The target is a MarR family transcriptional regulator from Gammaproteobacteria.

Target sequence: MTSPILSSELRRFIYTIDSIPELEAMLLLHQVLTQVWDENSIAKRLYVSNQDAAVMLQKIAAAGICRVVQEPSQGFIYHPASDELGELIDQLAIYYPRNLIEVTNMIHSKASSSSRVQQFADAFKFFKDK

Starting minibinder: SLEEVSRLYLRARREVRRLRHELAEIKDPEARKKKKKELKAMEKYFEKVKEMLEKVEEEEREEEEEEEQ

Predicted starting complex, target first:
Amino acid sequence: MTSPILSSELRRFIYTIDSIPELEAMLLLHQVLTQVWDENSIAKRLYVSNQDAAVMLQKIAAAGICRVVQEPSQGFIYHPASDELGELIDQLAIYYPRNLIEVTNMIHSKASSSSRVQQFADAFKFFKDK
Amino acid sequence: SLEEVSRLYLRARREVRRLRHELAEIKDPEARKKKKKELKAMEKYFEKVKEMLEKVEEEEREEEEEEEQ
Repeated sequence: MTSPILSSELRRFIYTIDSIPELEAMLLLHQVLTQVWDENSIAKRLYVSNQDAAVMLQKIAAAGICRVVQEPSQGFIYHPASDELGELIDQLAIYYPRNLIEVTNMIHSKASSSSRVQQFADAFKFFKDK
Repeated sequence: SLEEVSRLYLRARREVRRLRHELAEIKDPEARKKKKKELKAMEKYFEKVKEMLEKVEEEEREEEEEEEQ
């Protein structure tokens, strides 16, 4: 079975993810399409605070990956807003387990020291070019 | 293999997060000290598995590139 490649769209999508637990929450939702998750169950499964779990679930819902439901219990269920988004999550679920280091580095790098160094370099270049 | 090292990596990462979560709830100074030791040992193990996974992922990527040439 051929693993999916890292398309430009998948790469851009990964760069929207703020943390590894957020990625994990997306994939938990994706894994069992009928399972309802809430901040409490996500927090217990991922060993994060309930506040962090609530923020992650709200962001994932705002991105159109899951929706709020009231039954069988109040929470969130996997529900991609478009076929294209659903395909991206499918690709991520296949790609990530075989590329753990690469994806982790991508998620960590956007707020990393290289990002801070680039911001400093851009400001310095701006003054020199103007 | 990539699959075996990946499973070790994910398990170790989850254990580190679990130990950090547990430590945050411990107030007794002696219990905190003991939990910190467990956390530090697991963090060291996790870094070793992470280094191993970095090498295995890079080796698989290089092999795939050579086969495509």

All structures and binding effects here are model predictions, and experiments might show something different.

The first mutant was Ser6Phe/Tyr9Asn/Arg13Glu/Arg61Glu. The binder's Tyr9 had rested on the target's Leu100 and Ile101, while Arg13 made a salt bridge to target Glu24 and a hydrogen bond to Tyr96. Ser6 and Arg61 only grazed the target. Binding-wise, the mutant was predicted to be severely impaired, with no reliable bound position. An acid facing Glu24 and the loss of the tyrosine ring were both plausible causes.

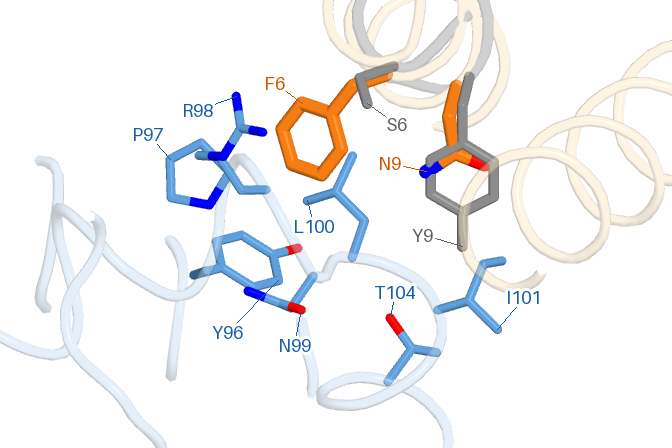
Ser6Phe and Tyr9Asn laid onto the earlier pose near target Pro97, Leu100 and Ile101, with old side chains gray, new ones orange and target residues blue. The close-ups each come from a single predicted structure, whose polar contacts are dashed; the text goes by what most predictions agree on, which may be fewer bonds.

Leu2Phe/Glu3Asp/Arg13Lys/Arg61Ile changed Arg13 again, along with Leu2, which lay against the target's Arg98, and two marginal contacts. Predicted affinity sank far below the starting design's, and the binder could not be placed with confidence. Lysine keeps the positive charge but lacks arginine's broad guanidinium group, so it may have been unable to serve both Glu24 and Tyr96. The other changes could also have contributed.

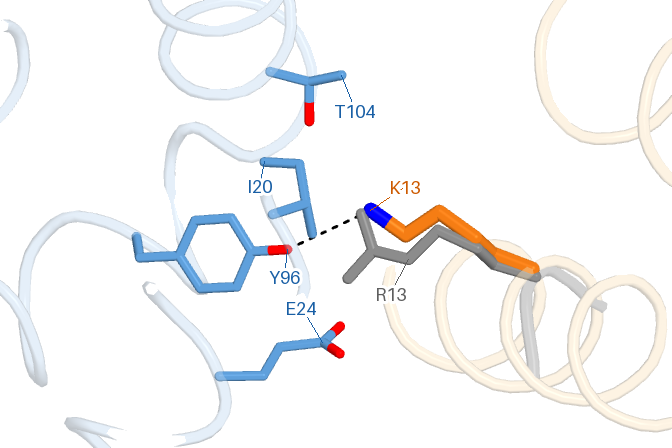
Arg13Lys with target Ile20, Glu24, Tyr96 and Thr104.

His21Phe replaced a first-helix histidine that leaned on Tyr47, in a loop of the target. Binding was expected to increase relative to the starting design. Phe21 kept the same partner, and its larger, nonpolar ring probably made a better match for the tyrosine. This became the best design so far and the base for the next mutant.

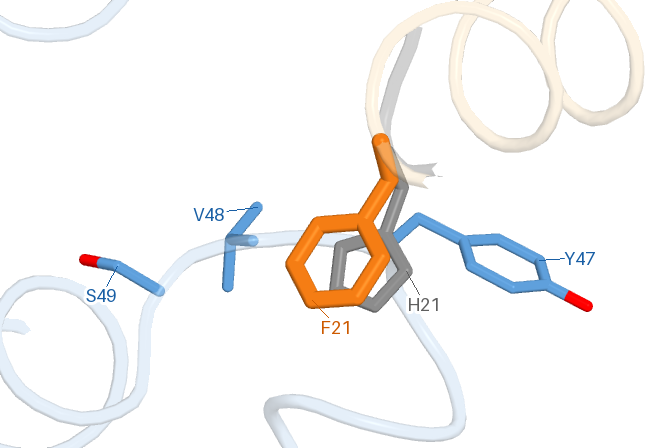
His21Phe beside target Tyr47, Val48 and Ser49.

Ser6Phe/Arg14Tyr/Glu54Val/Glu57Trp involved both binder helices. Arg14 had touched the target's Tyr47 and Glu54 its Ile101, while Glu57 hydrogen-bonded to the backbone of target Leu100 and Ile101. The modelled binder was left much less able to bind, and no convincing complex emerged. Tryptophan cannot accept backbone hydrogen bonds as a carboxylate does, which made position 57 a leading suspect.

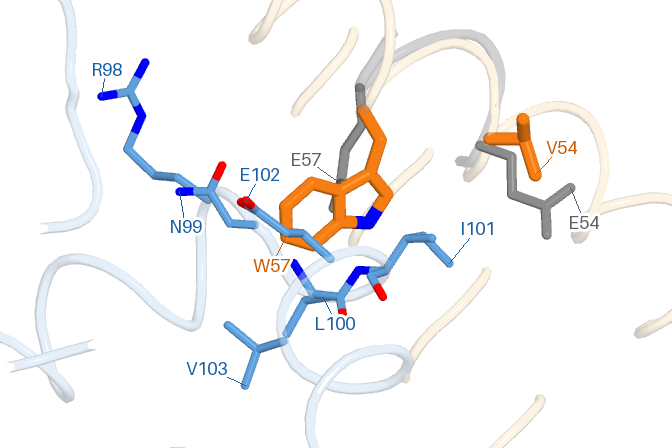
Glu57Trp and Glu54Val laid onto the earlier pose, beside target residues Arg98 to Val103.

Arg13Lys/Arg18Met/Glu54Ser/Glu67Ala altered the binder's contacts with target Glu24 and Tyr96 (through Arg13), Tyr47 (Arg18) and Ile101 (Glu54). Glu67 had no regular partner. Together, the changes gave a badly compromised predicted affinity and no dependable binding mode. Lysine at position 13 had now appeared in two such mutants, suggesting that charge alone was not enough there, though it was never tried by itself.

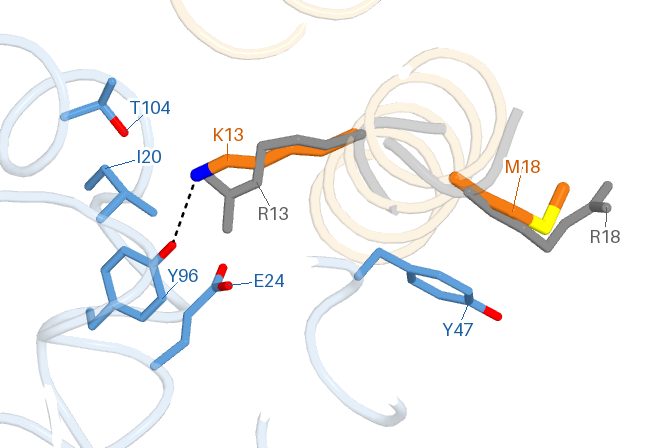
Arg13Lys and Arg18Met with target Ile20, Glu24, Tyr47, Tyr96 and Thr104.

Arg20Tyr changed a first-helix residue that had no lasting contact with the target. The prediction was that binding would be heavily compromised, with no trustworthy placement of the binder. The contacts did not explain this large effect.

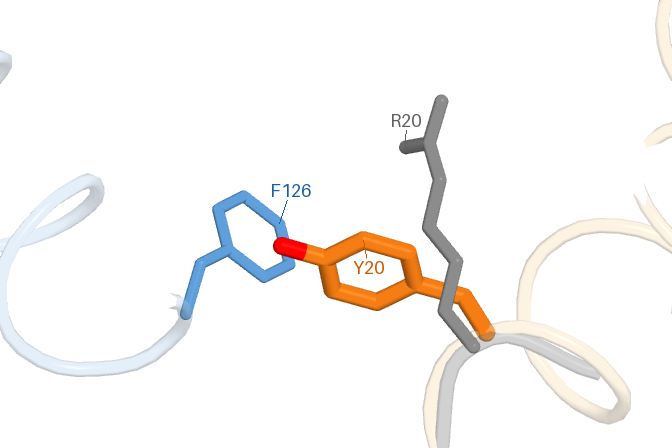
Arg20Tyr laid onto the earlier pose, with target Phe126.

Glu54Trp put a large aromatic group on the binder's second helix, where the glutamate had lain against the target's Ile101. In the model, binding was strongly impaired. Trp54 still touched Ile101, and binder Ser6 even gained a hydrogen bond to the backbone of target Pro97. The ring may have been too bulky for this spot, although the contacts showed no clear cause.

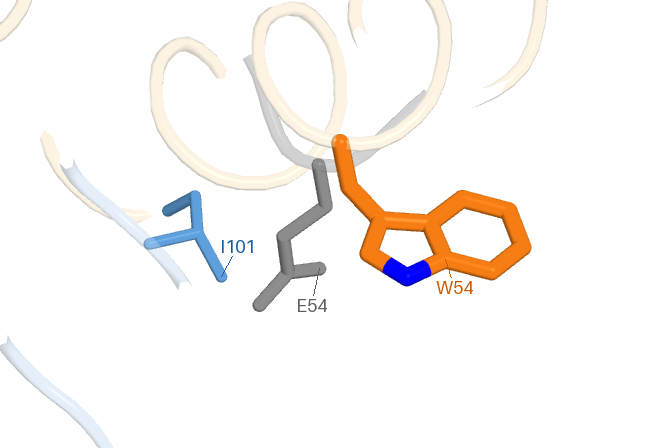
Glu54Trp next to target Ile101.

Ser6Ala removed the hydroxyl from a residue that only brushed the target's Pro97 and Leu100. Predicted affinity stayed about level with the best design so far. Ala6 made the same faint contacts, so the hydroxyl apparently added little. The change was not kept.

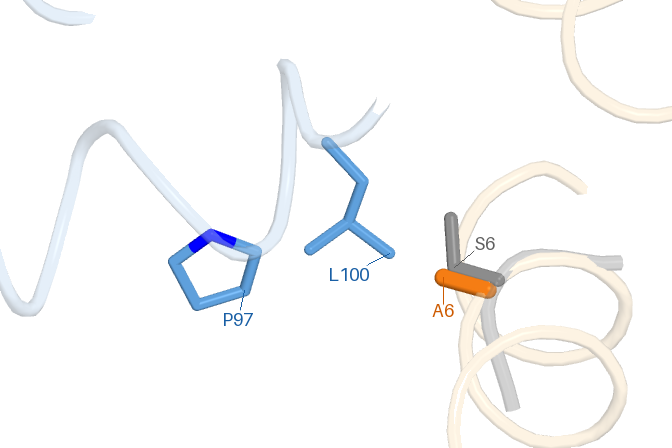
Ser6Ala near target Pro97 and Leu100.

In Leu2Tyr/Arg13Leu/Ala24Tyr/Glu57Asn, the binder's Ala24 had no steady partner and Leu2 had touched target Arg98. Arg13 had held target Glu24 and Tyr96, and Glu57 the backbone of Leu100 and Ile101. Binding was expected to drop sharply. The binder shifted, Leu13 and Asn57 lost hold of the target, and binder Glu60 gave up a salt bridge to Arg98. Tyr2 formed new hydrogen bonds to the target backbone from Pro97 to Leu100, but these apparently could not make up for the losses.

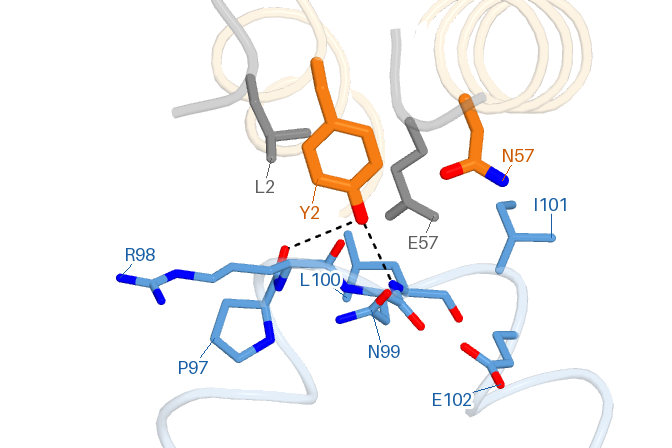
Leu2Tyr and Glu57Asn along target residues Pro97 to Glu102.

Arg20Gln/Leu23Lys/Glu54Thr/Glu57Asp changed two binder residues with no steady contacts and the two glutamates lying against the target's Ile101. The result was predicted to be far less able to bind. Thr54 hardly reached Ile101, and Asp57 merely skimmed target Arg98, making no backbone hydrogen bonds. Binder Tyr9 also left Ile101, and the Glu60 salt bridge broke. Aspartate is one carbon shorter than glutamate, so position 57 may need reach as well as charge.

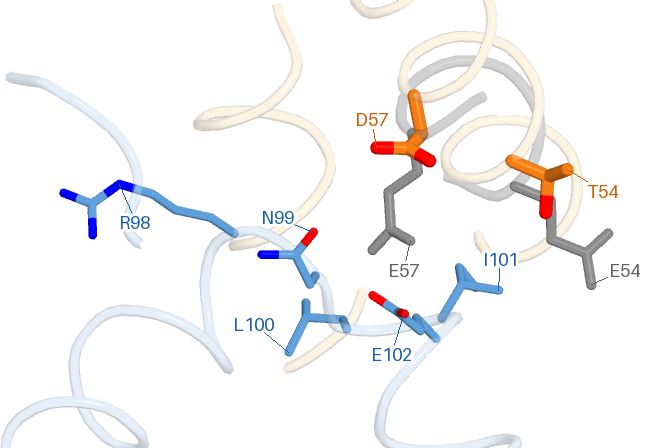
Glu57Asp and Glu54Thr beside target residues Arg98 to Glu102.

Glu47Lys reversed the charge of a second-helix residue that did not regularly touch the target. Computed affinity was essentially conserved. Lys47 found no partner either, which probably explained the tolerance, and a new hydrogen bond from binder Glu64 to target Ser3 brought no evident benefit. Glu47 was retained.

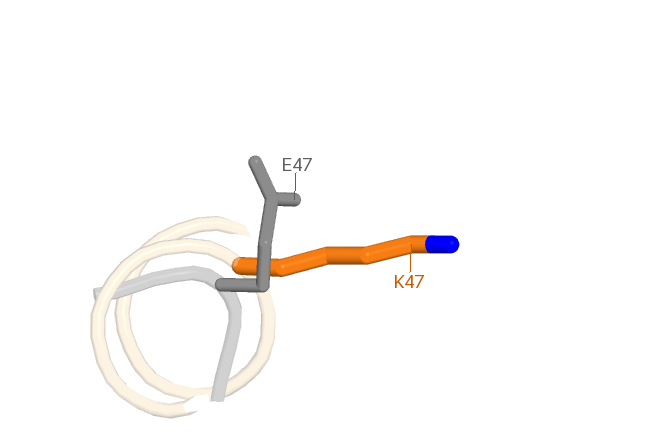
Glu47Lys, with no target residue close enough to be drawn.

Leu10Gln/Arg13Phe/Glu67Asp/Glu68Ile combined two changes in the binder's unengaged tail with two on its first helix, where Leu10 had met target Leu100 and Arg13 had bonded to Glu24 and Tyr96. According to the model, binding would suffer greatly. Gln10 stayed on Leu100, while Phe13 settled against target Ile20 without either of the arginine's bonds. Binder Lys50 gained contact with target Ile101, but Glu57 lost its hydrogen bond to that residue. Nonpolar contact at position 13 seemed a poor substitute for the salt bridge.

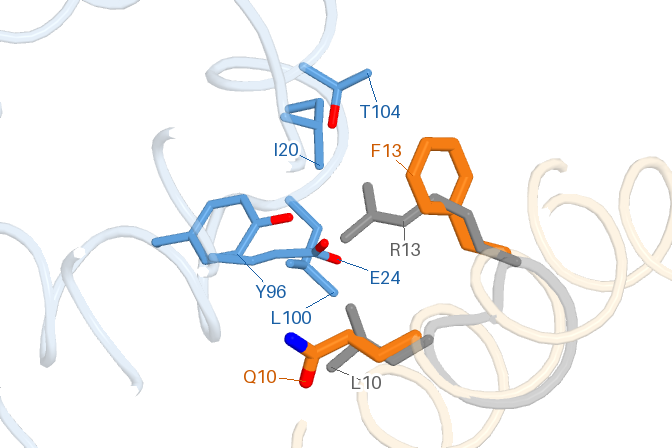
Arg13Phe and Leu10Gln with target Ile20, Glu24, Tyr96, Leu100 and Thr104.

Glu4Val/Arg14Leu/Arg18Lys/Ala24Ser lay entirely on the first helix. The binder's Arg14 and Arg18 had both rested on target Tyr47, with Arg14 also close to target Arg45, while Glu4 and Ala24 had no steady contacts. Binding-wise, this mutant was predicted to be improved. Leu14 nestled against the target's Leu46 and Tyr47, and Lys18 stayed on Tyr47. Binder Arg13 gained a hydrogen bond to target Thr104, although Glu60 lost its salt bridge to Arg98. Trading repulsion between two arginines for a hydrophobic contact was the likeliest benefit, but no change was isolated. All four joined Phe21 in the new best design so far.

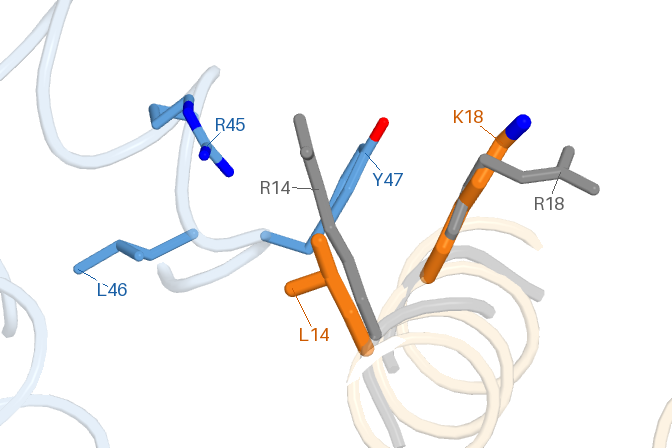
Arg14Leu and Arg18Lys beside target Arg45, Leu46 and Tyr47.

Leu14His/Arg17Gly/Glu57Leu/Glu64Gln replaced the new leucine, the backbone-binding Glu57 and the unpartnered Glu64. It also removed Arg17, which had formed a salt bridge with target Glu24, hydrogen-bonded to the Leu46 backbone and lain against Tyr47. Predicted affinity fell far below the best design so far, and the binder's position became uncertain. Polar anchors were removed from both helices at once, and glycine may also have weakened the first helix.

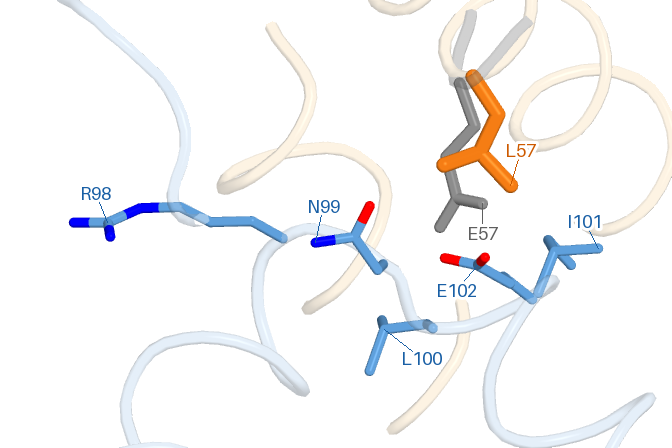
Glu57Leu laid onto the earlier pose, beside target residues Arg98 to Glu102.

Leu14Ser/Lys18Arg/Lys50Tyr/Glu54Gly changed two binder residues on the target's Tyr47 and two near its Ile101, which Lys50 had only just reached. A large decrease in binding was expected. The binder moved, with Tyr50 meeting target Ile101, Gln119, Phe120 and Ala123, and binder Glu43 reaching target Phe124. Meanwhile, Ser14 and Gly54 kept only faint contacts, Tyr9 left Ile101, Phe21 left Tyr47, and Arg13 lost its bond to Thr104. The new patch seemed to come at the expense of the established ones.

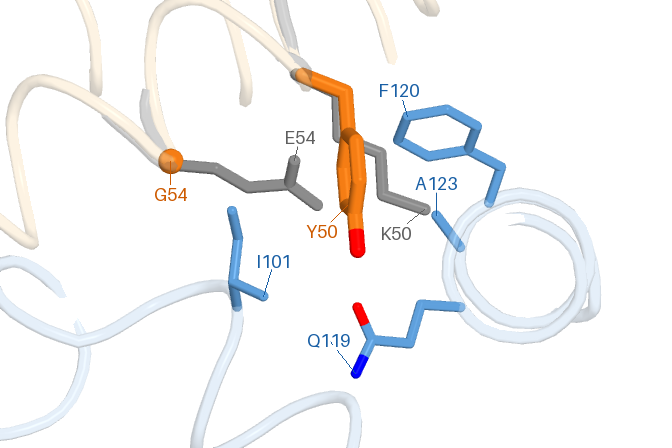
Lys50Tyr and Glu54Gly, with the old binder laid onto the new pose, near target Ile101, Gln119, Phe120 and Ala123.

Ser6Arg/Arg13Tyr/Leu14Tyr/Arg17Trp changed the marginal Ser6, the leucine on target Leu46 and Tyr47, and both arginines paired with target Glu24. The modelled binder was much less able to bind and had no credible docked position. Neither aromatic replacement could supply a positive charge for Glu24, and three large rings may have crowded this face of the helix.

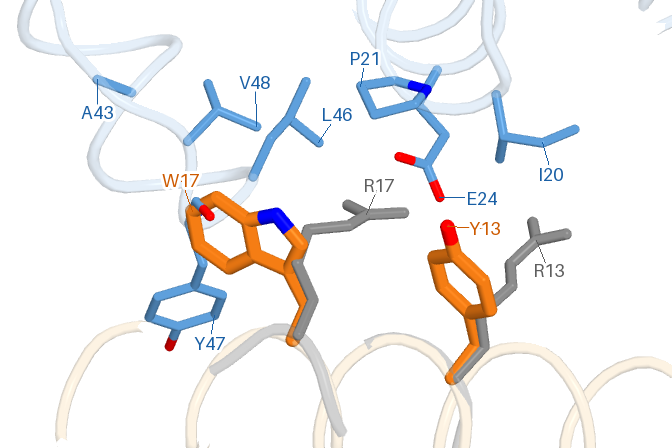
Arg17Trp and Arg13Tyr laid onto the earlier pose, near target Ile20, Glu24, Leu46 and Tyr47.

Glu68Ala trimmed a residue near the binder's C-terminus that had no consistent contact with the target. Predicted affinity was about the same. Ala68 was equally unengaged, so there was probably little to gain or lose, and the change was not carried forward.

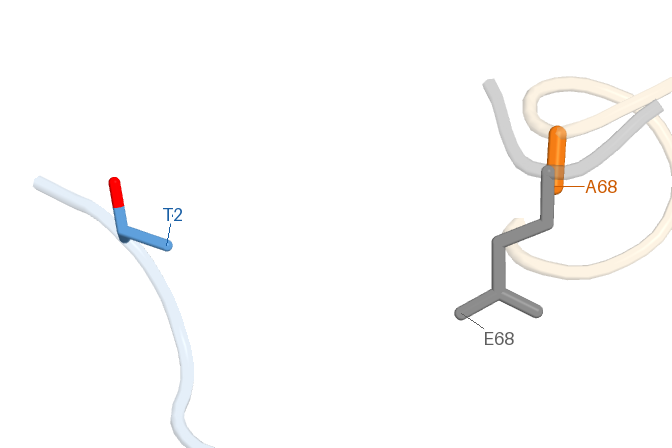
Glu68Ala with target Thr2.

Glu54Val, now on its own, replaced the glutamate lying against the target's Ile101. The model suggested that binding would be largely untouched. Val54 preserved the contact, implying that this position needed a modest side chain more than a negative charge. It also made valine an unlikely cause of the drop in the earlier mutant containing Glu57Trp. Glu54 stayed in place.

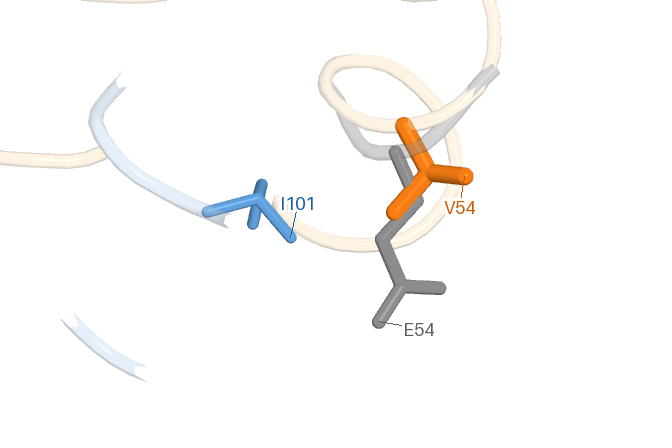
Glu54Val next to target Ile101.

The best design overall carried Glu4Val/Arg14Leu/Arg18Lys/His21Phe/Ala24Ser. It was predicted to bind better than the start, with a confidently modelled interface.

Final sequence: SLEVVSRLYLRARLEVRKLRFELSEIKDPEARKKKKKELKAMEKYFEKVKEMLEKVEEEEREEEEEEEQ

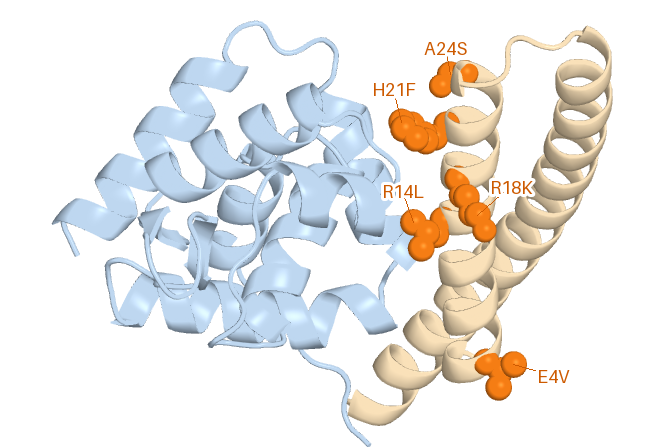
The final complex, with the target pale blue, the binder pale orange and side chains that differ from the start as orange spheres.

The predictions favored a binder with three polar anchors: Arg13 and Arg17 paired with the target's Glu24, and Glu57 reaching the backbone of target Leu100 and Ile101. Every mutant that replaced one fared far worse, even with lysine at 13 or aspartate at 57, though always alongside other changes.

Around these anchors, the favored contacts were mostly nonpolar. Binder Leu14, Lys18 and Phe21 covered the target's Tyr47, with Leu14 also meeting Leu46 and Phe21 reaching Val48. Binder Tyr9, Leu10 and Leu53 covered the Leu100 and Ile101 patch. Phenylalanine at 21 was the only gain traced to a single change, and position 54 accepted either glutamate or valine.

The predictions argued against tryptophan at binder position 54, tyrosine at 20 and, less directly, a positive charge at 14 beside the target's Arg45. They also gave no reward for new peripheral contacts when the central ones were lost.